# Substitutions in a nanobody against DNA polymerase III subunit delta

The target was DNA polymerase III subunit delta from Halobacteria: MTQVTLAVAKELLDAAEQRATEIDVPMCIAVVDDGANLVAFRRMDGGLLGSVSIAQEKAYTAVALEDTTEALAEAARPDASLHGIQSDDGGRFVIYGGGIPITDGDVDGGAVVGAVGASSGTVEEDITVAQAGVDAFDA

The starting binder was a nanobody (VHH): EVQLVESGGGLVQPGRSLTLSCAASGFTVYSYLMGWYRQAPGKQRELVAAIIKRMIFYADSVKGRFTISRDNAKNSIYLQMNSLRPEDTALYYCAAFRLKDPDKTYWGQGTQVTVSS

Computed backbone of the complex, before any changes:
């Protein structure tokens, strides 16, 4: 069972940063462990100030939800069952894509060992960058 | 067969407390998004509180007064309602759905909460 150590987190950050560079969108990128504790964070030159906290909150949410923050966002849109839900003012939960859990094993049944969160682009760009980080786990 | 059975409603005075219970069968409450909704006469049904995995959400109107909780061993969720107000008067429903299938929501029959002097 592979844990998200600092060495692992640096590898995930390198992959995510490379993807952000390829799409020309500077990002804030966070990697958390299975307790949602921050392990490593990277702000690329040009990453937005507001994204410093949001990237970390996306990673935190993905561990707590045990699913992507995009799945939560889709459930919260108008005419969906969670319509009317808002971010907790005192919490660290966000309702926008770009937080993706790292699983050890099968996607549906694998244990969540951490997460990657990315912010500063569009939601689709954030997801793309976070996914590149997650894909580097045991790659 | 999925079933949700609410209990604990009643008539109470303002400022008092009630605890609602929802017993679930046919699925594991941890695996579903579980929620409490309420509908007052002439109003739309609204989300009051929800719990999924390690996350909890509240409507602004109840934050600080209501607490949702889950007991996996009893396959149940609860809503502790403190400092009740007349505007909390409503039919309260337990609901369940999966994030992957948010259009298929299972509903209980509801339990009436009436807050009046």
């Amino acid at each position: 069972m592979t844990q998200v150590t600092l060495a692992v987190a640096k590898e995930l950050l390198d992959a995510a940063e490379q993807r952000a560079t390829e799409i020309d969108v500077p990002m804030c990128i966070a990697v958390v462990d299975d307790g949602a504790n921050l392990v490593a964070f990277r702000r690329m030159d040009g990453g937005l100030l507001g994204s410093v906290s949001i990237a970390q909150e996306k990673a935190y949410t993905a561990v707590a939800l045990e699913d992507t923050t995009e799945a939560l966002a889709e459930a919260a849109r108008p005419d969906a069952s969670l319509h009317g839900i808002q971010s907790d003012d005192g919490g660290r939960f966000v309702i926008y894509g770009g937080g993706i859990p790292i699983t050890d094993g099968d996607v549906d049944g694998g244990a969540v060992v951490g997460a990657v969160g990315a912010s500063s682009g569009t939601v689709e760009e954030d997801i793309t960058v976070a996914q590149a980080g997650v894909d580097a786990f045991d790659a | 067969e999925v079933q949700l059975v609410e209990s604990g409603g009643g008539l109470v005075q303002p400022g008092r407390s009630l605890t609602l219970s929802c017993a679930a069968s046919g699925f594991t409450v941890y695996s579903y998004l579980m929620g409490w909704y309420r509908q007052a006469p002439g109003k739309q049904r609204e989300l009051v509180a929800a719990i999924i995995k390690r996350m909890i959400f509240y409507a602004d109107s109840v934050k600080g007064r209501f607490t949702i909780s889950r007991d996996n061993a009893k396959n149940s969720i609860y809503l502790q309602m403190n400092s009740l107000r007349p505007e909390d008067t409503a039919l309260y429903y337990c609901a369940a759905f999966r994030l992957k299938d948010p259009d298929k929501t299972y509903w209980g029959q509801g339990t009436q909460v009436t807050v009046s002097s």

All structures and binding outcomes described here were computed rather than measured. Numbering is sequential along each chain and follows no antibody scheme.

The site combined helices and loops. The binder's CDR2 covered target Ala64 and Leu65, while binder Tyr30 and Lys53 engaged the neighbouring acid, Glu66. CDR1, CDR3 and framework residues gathered around a target loop bearing Ser81 and Leu82. Each mutant was built on and compared with the reference, meaning the best design so far.

## L33V/K100R

Our model estimated that L33V/K100R greatly boosted binding. In CDR3, Lys100 had made no lasting contact, whereas Arg100 formed a salt bridge with target Asp67 and rested against Ala71. Binder Leu99 also gained contacts with target Asp67 and Leu72. In CDR1, Val33 touched target Leu82 as leucine had.

Arginine's broad guanidinium group pairs well with carboxylates, making the bridge a plausible explanation, although neither substitution was tested alone. This mutant became the reference.

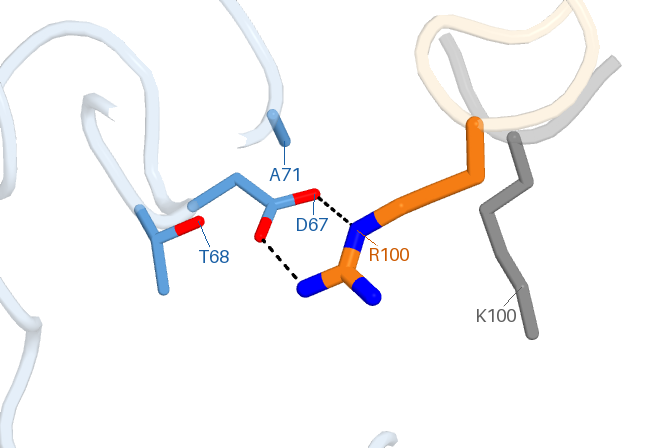
K100R near target Asp67, Thr68 and Ala71, with the old side chain in gray, the new one in orange and target residues in blue. Dashes in these pictures mark polar contacts in a single prediction; some don't hold up in repeat predictions, and the text doesn't count them.

## K53L/M55Y

The K53L/M55Y substitutions sharply reduced predicted affinity. In the reference CDR2, Lys53 formed a salt bridge with target Glu66, and Met55 lay among target Thr61, Ala64, Leu65 and Phe93. The mutant could not be placed reliably on the target. Leucine removed the charge, and a rigid tyrosine may have fitted poorly where flexible methionine had been.

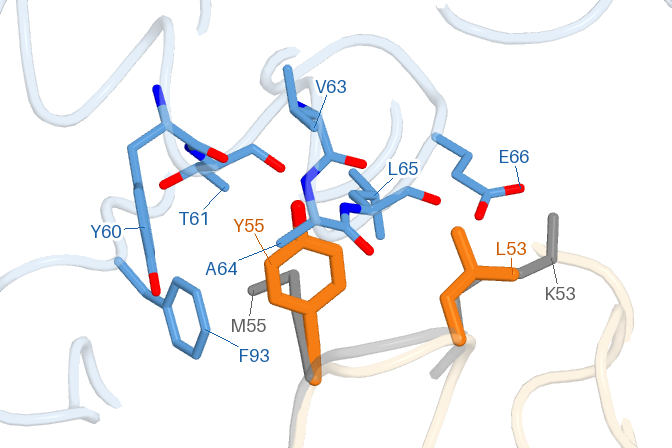
K53L/M55Y laid onto the reference pose, near target Ala64, Leu65, Glu66 and Phe93.

## M55I/F97G

With M55I/F97G, the complex was predicted to form far less readily. Binder Phe97, in CDR3, had leaned on target Ser81 and Leu82, and glycine left no side chain to do so. Isoleucine kept binder position 55 hydrophobic but was shorter and branched. Lost packing at either position could have been responsible, though no dependable structure emerged to show it.

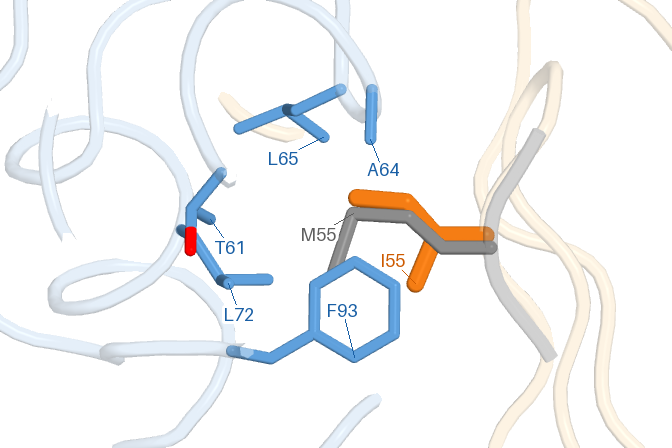
M55I near target Thr61, Ala64, Leu65 and Phe93.

## A50Y/F97W

Our model estimated that A50Y/F97W strongly diminished binding. Tyr50 in CDR2 pressed against target Leu82, which alanine had only grazed. However, binder Trp97 gave up phenylalanine's contacts with target Ser81 and Leu82 and merely brushed Ala75. Binder Val33 also lost target Leu82, and binder Tyr37 and Pro102 lost their hydrogen bonds to target Ser81.

The two larger rings may have crowded this loop, and new contacts with target Ile85 and Asp88 did not compensate.

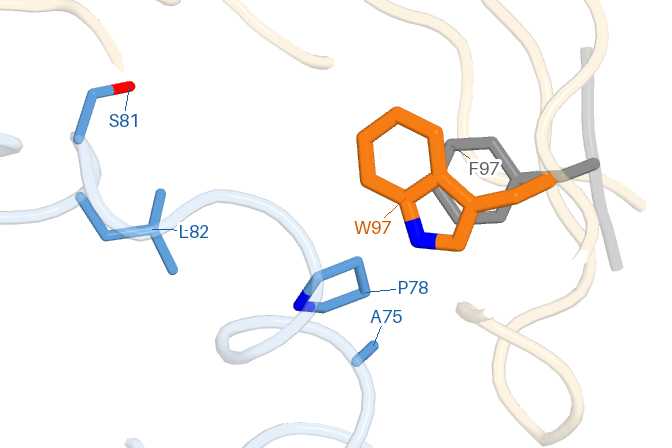
F97W near target Ala75, Pro78, Ser81 and Leu82.

## Y30R/I52V

The Y30R/I52V substitutions were roughly neutral with respect to predicted affinity. In CDR1, Arg30 replaced tyrosine's hydrogen bond to target Glu66 with a salt bridge. In CDR2, the smaller Val52 retained isoleucine's contact with target Leu65. Both positions kept their partners, and the added charge pair brought no evident advantage, so the reference stayed.

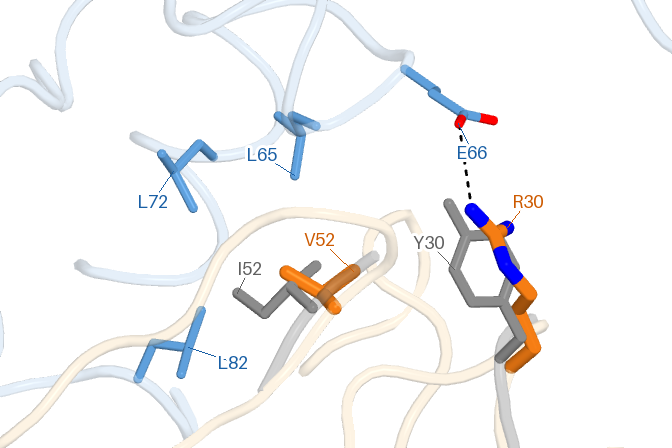
Y30R/I52V near target Leu65, Glu66, Leu72 and Leu82.

## K53N/R100E

Upon K53N/R100E, the modelled complex formed much less readily. Binder Lys53 and Arg100 had paired with the adjacent target acids Glu66 and Asp67. Asparagine removed one positive charge and glutamate reversed the other. No convincing binding arrangement was found, plausibly because the binder no longer complemented this acidic patch.

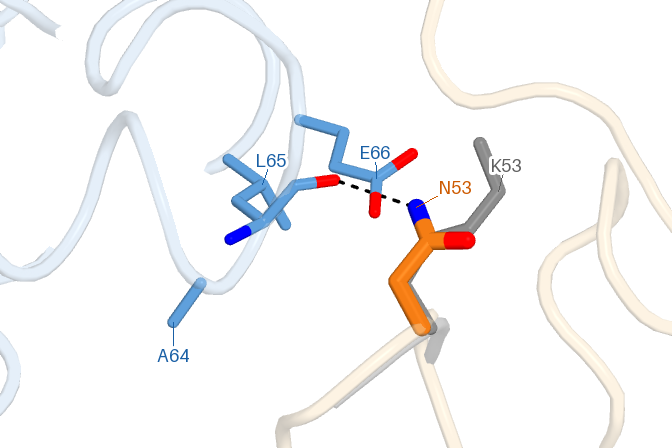
K53N near target Ala64, Leu65 and Glu66.

## F57H/F97H

Our model estimated that F57H/F97H boosted binding. In the reference CDR2, Phe57 had contacted target Ile85. His57 kept that contact, reached target Gly84, and hydrogen-bonded to target Asp88 and the backbone of His83. Binder His97 exchanged packing against target Ser81 and Leu82 for a hydrogen bond to Ser81. Among other shifts, binder Met55 traded target Thr61 for Ile85, and binder Tyr37 and Pro102 lost their bonds to target Ser81.

Histidine offers a flat ring with polar nitrogens, which probably suited the polar groups of these loops. The gain belonged to the pair, and this mutant became the reference.

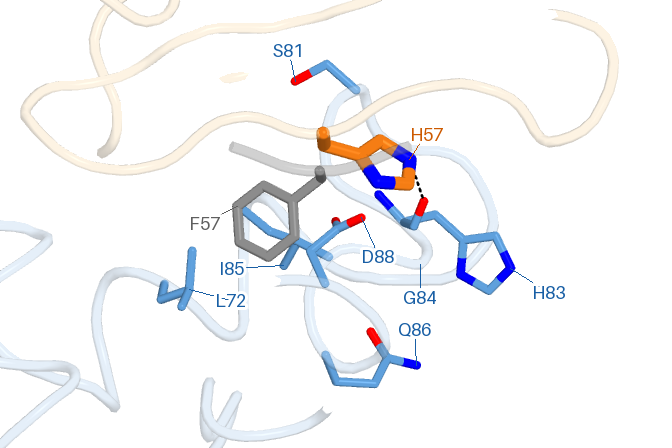
F57H near target His83, Gly84, Ile85 and Asp88.

## R54Y/D103G

The R54Y/D103G substitutions reduced predicted affinity. In CDR2, Tyr54 preserved the packing and backbone hydrogen bond with target Ala64, but lost arginine's bond to the backbone of target Asp34. In CDR3, Gly103 lost aspartate's salt bridge with target Arg77, while also removing a negative charge close to target Glu74. The missing polar contacts apparently outweighed any relief from repulsion.

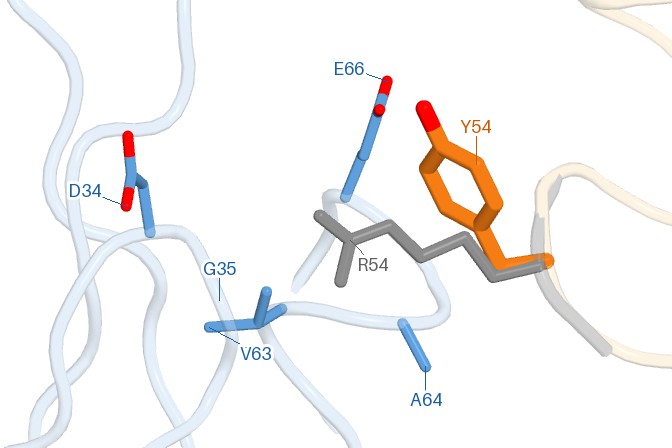
R54Y near target Asp34, Gly35 and Ala64.

## S31N/I52V

With S31N/I52V, the complex was predicted to form about as readily. Neither serine nor asparagine at CDR1 position 31 engaged the target consistently, and binder Val52 again maintained contact with target Leu65. Isoleucine's extra carbon seemed dispensable, but neither substitution was carried forward.

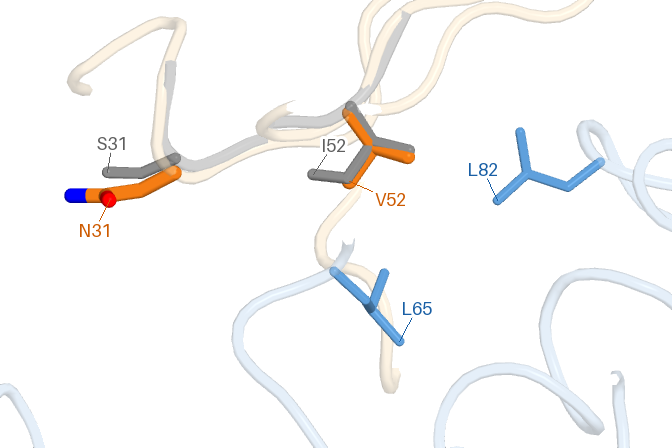
S31N/I52V with target Leu65 and Leu82.

## V33H/R100F

Our model estimated that V33H/R100F severely diminished binding. Binder Val33 had offered a small hydrophobic surface to target Leu82, where histidine was bulkier and more polar. Phenylalanine at binder position 100 could not reproduce the salt bridge with target Asp67. Either mismatch could have mattered, but the mutant's placement was too uncertain to assign contacts.

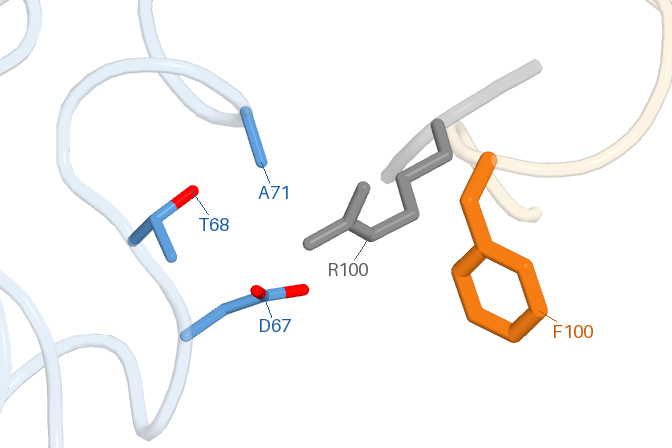
R100F laid onto the reference pose, near target Asp67, Thr68 and Ala71.

## L99G/R100S

The L99G/R100S substitutions greatly reduced computed affinity. Binder Leu99 had nestled among target Leu65, Asp67, Ala71 and Leu72, beside the salt bridge made by binder Arg100. The mutant yielded no trustworthy bound structure. Shortening both side chains presumably removed packing and charge pairing together, and glycine may also have loosened CDR3.

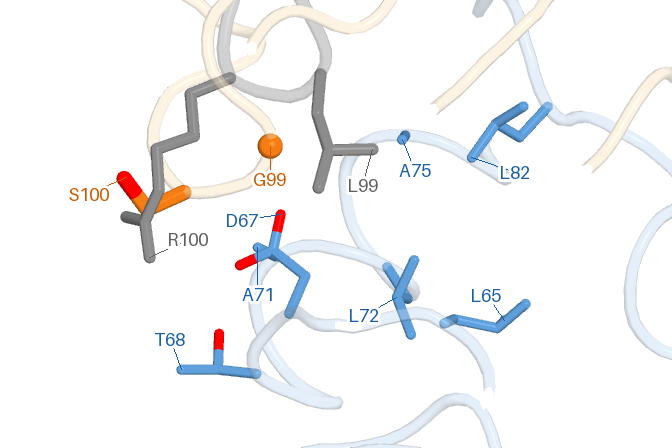
L99G/R100S near target Leu65, Asp67, Ala71 and Leu72.

## K53I/I56K

Upon K53I/I56K, the modelled complex formed far less readily. Isoleucine at binder position 53 could not pair with target Glu66 as lysine had. Ile56, also in CDR2, had only skimmed target Asp88, and placing a lysine there did not rescue the mutant, whose orientation remained unresolved. Net charge was unchanged, suggesting that the location of the charge mattered.

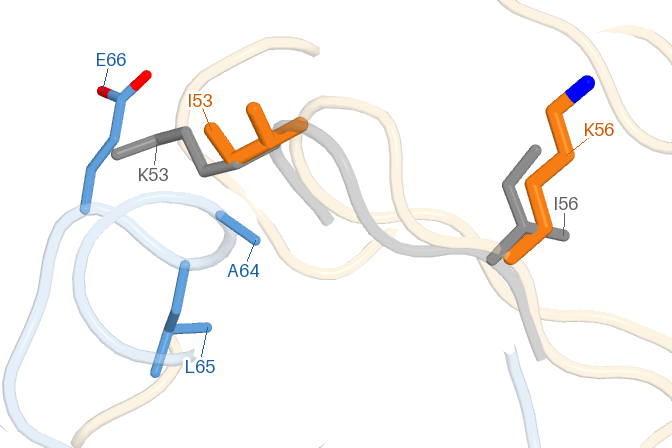
K53I/I56K laid onto the reference pose, with target Ala64, Leu65 and Glu66.

## Y30F/R100E

Our model estimated that Y30F/R100E greatly diminished binding. Binder Phe30 still lay against target Glu66 but lacked the hydroxyl needed for tyrosine's hydrogen bond. Binder Glu100 lost arginine's contacts with target Asp67 and Ala71. Putting an acid near another acid probably added repulsion to the cost of the missing bonds.

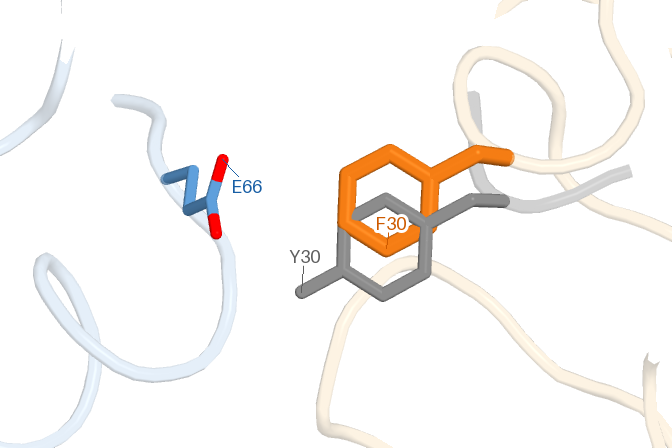
Y30F beside target Glu66.

## Y30R/R54F

The Y30R/R54F substitutions lowered predicted affinity. Binder Arg30 again formed a salt bridge with target Glu66. Binder Phe54 retained the interactions with target Ala64 and touched Glu66, but lost the hydrogen bond to target Asp34. Since Y30R had been tolerated in an earlier pairing, R54F was the likelier cause, although the reference had changed in between.

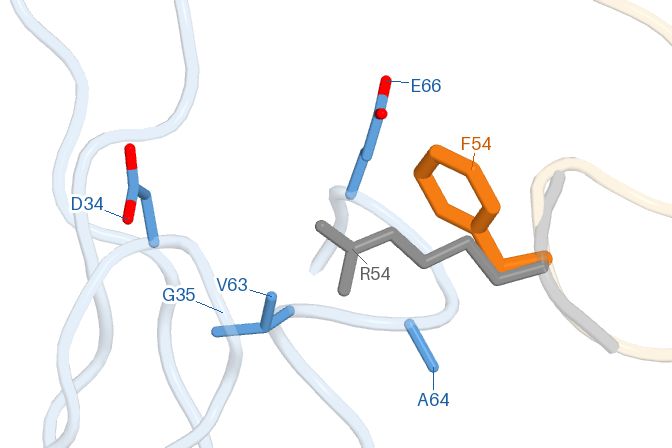
R54F near target Asp34, Ala64 and Glu66.

## H57K/L99I

With H57K/L99I, the complex was expected to form less readily. Binder Lys57 made a salt bridge with target Asp88 and touched Leu82 and Ile85, but lost histidine's contacts with target Gly84 and the His83 backbone. Binder Ile99 kept target Leu65 and Leu72 while exchanging Asp67 and Ala71 for Ala75. Shape may have counted at either position, since a new charge pair and conserved hydrophobicity were not enough.

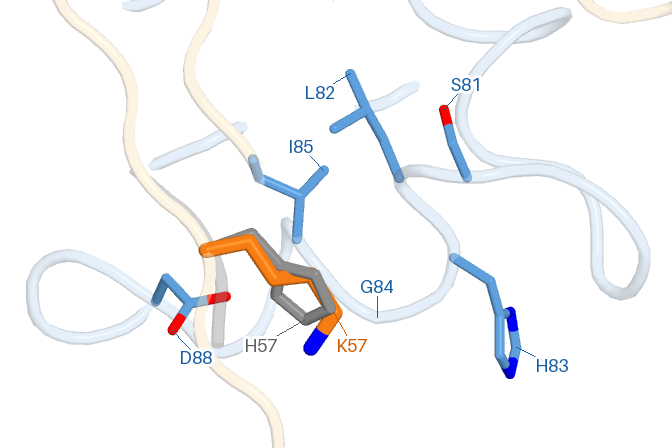
H57K near target Leu82, His83, Ile85 and Asp88.

## R54L/P102R

Our model estimated that R54L/P102R sharply diminished binding. Binder Leu54 kept the contacts with target Ala64 but lost the bond to Asp34. In CDR3, Pro102 had rested on target Glu74 and Ala75. Arg102 formed a salt bridge with that glutamate and bonded to its backbone, but also approached the positively charged target Arg77.

Meanwhile, binder Asp103 lost its bridge to target Arg77, and binder Leu99 lost target Leu72. The new interactions may have come at the expense of their neighbours.

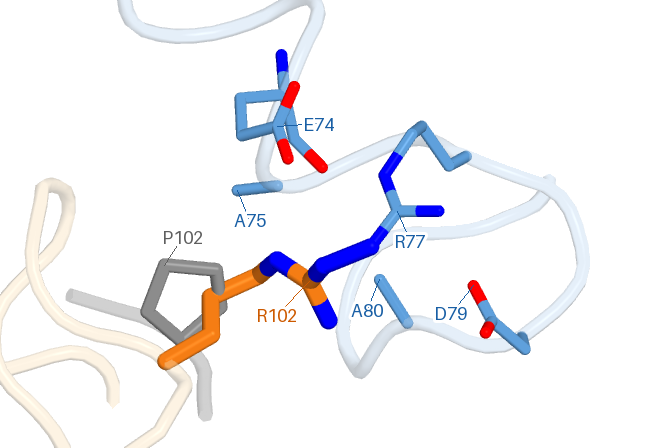
P102R near target Glu74, Ala75, Arg77 and Ala80.

## Y30H/R100I

The Y30H/R100I substitutions reduced modelled affinity. Binder His30 scarcely reached target Glu66, to which tyrosine had hydrogen-bonded. Binder Ile100 preserved contact with target Ala71 but lost the bridge to Asp67. Hydrophobic contact apparently could not make up for weaker engagement of the two acids.

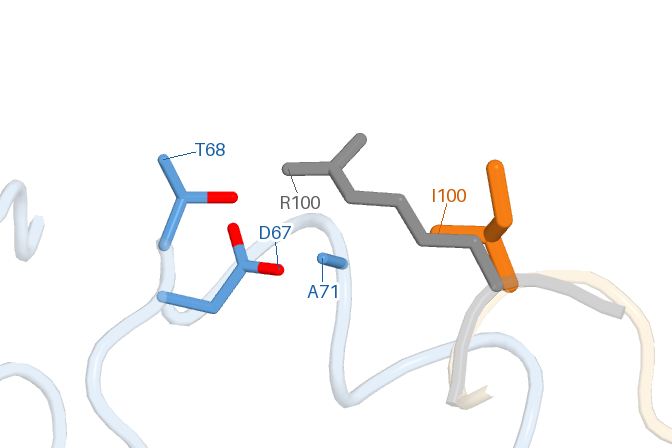
R100I near target Asp67, Thr68 and Ala71.

## P102L/D103W

Upon P102L/D103W, the modelled complex formed about as readily. Binder Leu102 covered target Glu74 and Ala75 as proline had, while binder Trp103 found no stable partner. Removing aspartate eliminated both attraction to target Arg77 and possible repulsion from Glu74, effects that may have cancelled. Binder Leu99 lost target Ala71 and Leu72, with binder Met55 picking up the latter. The reference was retained.

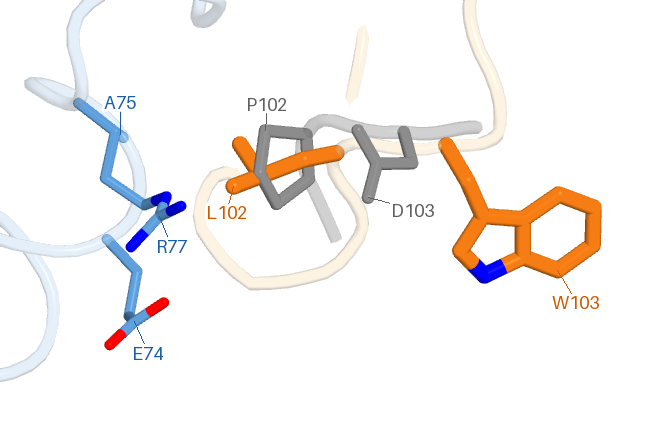
P102L/D103W near target Glu74, Ala75 and Arg77.

## The resulting design

The best design carried L33V/F57H/F97H/K100R: EVQLVESGGGLVQPGRSLTLSCAASGFTVYSYVMGWYRQAPGKQRELVAAIIKRMIHYADSVKGRFTISRDNAKNSIYLQMNSLRPEDTALYYCAAHRLRDPDKTYWGQGTQVTVSS

It was predicted to bind far better than the starting nanobody, with moderate confidence in the modelled interface.

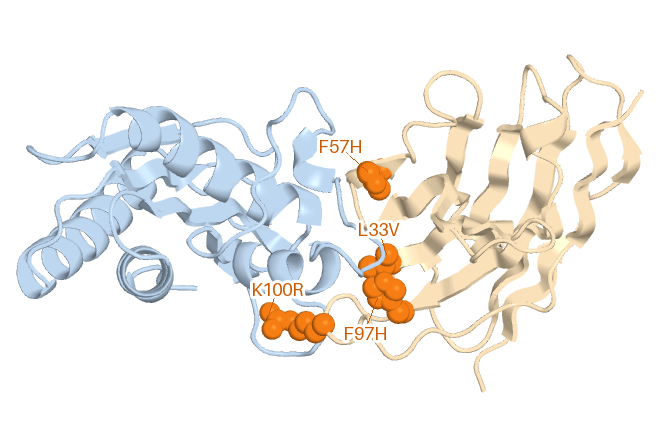
The final complex, with the target in pale blue, the binder in pale orange and the side chains changed by L33V/F57H/F97H/K100R as orange spheres.

## What this target wants from a binder

Because substitutions came in pairs, preferences at single positions remained inferences. The predictions most consistently favored positive side chains facing target Glu66 and Asp67, supplied by binder Lys53 and Arg100. A hydrogen-bond donor with enough reach, tyrosine or arginine, suited binder position 30.

Beside these charges, the predictions favored hydrophobic packing, with binder Met55 and Leu99 around target Leu65, isoleucine or valine at binder position 52, and compact Val33 against target Leu82. The target's loops were best matched by polar groups: binder Arg54 for the Asp34 backbone, binder His57 for Asp88 and the His83 backbone, and binder His97 for Ser81. Binder positions 31, 102 and 103 tolerated some change.

The predictions argued against removing the binder's positive charges at 53, 54 or 100, placing glycine at 97 or 99, or crowding target Leu82 with larger rings. They also disfavored mutants that gained a salt bridge while giving up established hydrogen bonds to the target's backbone.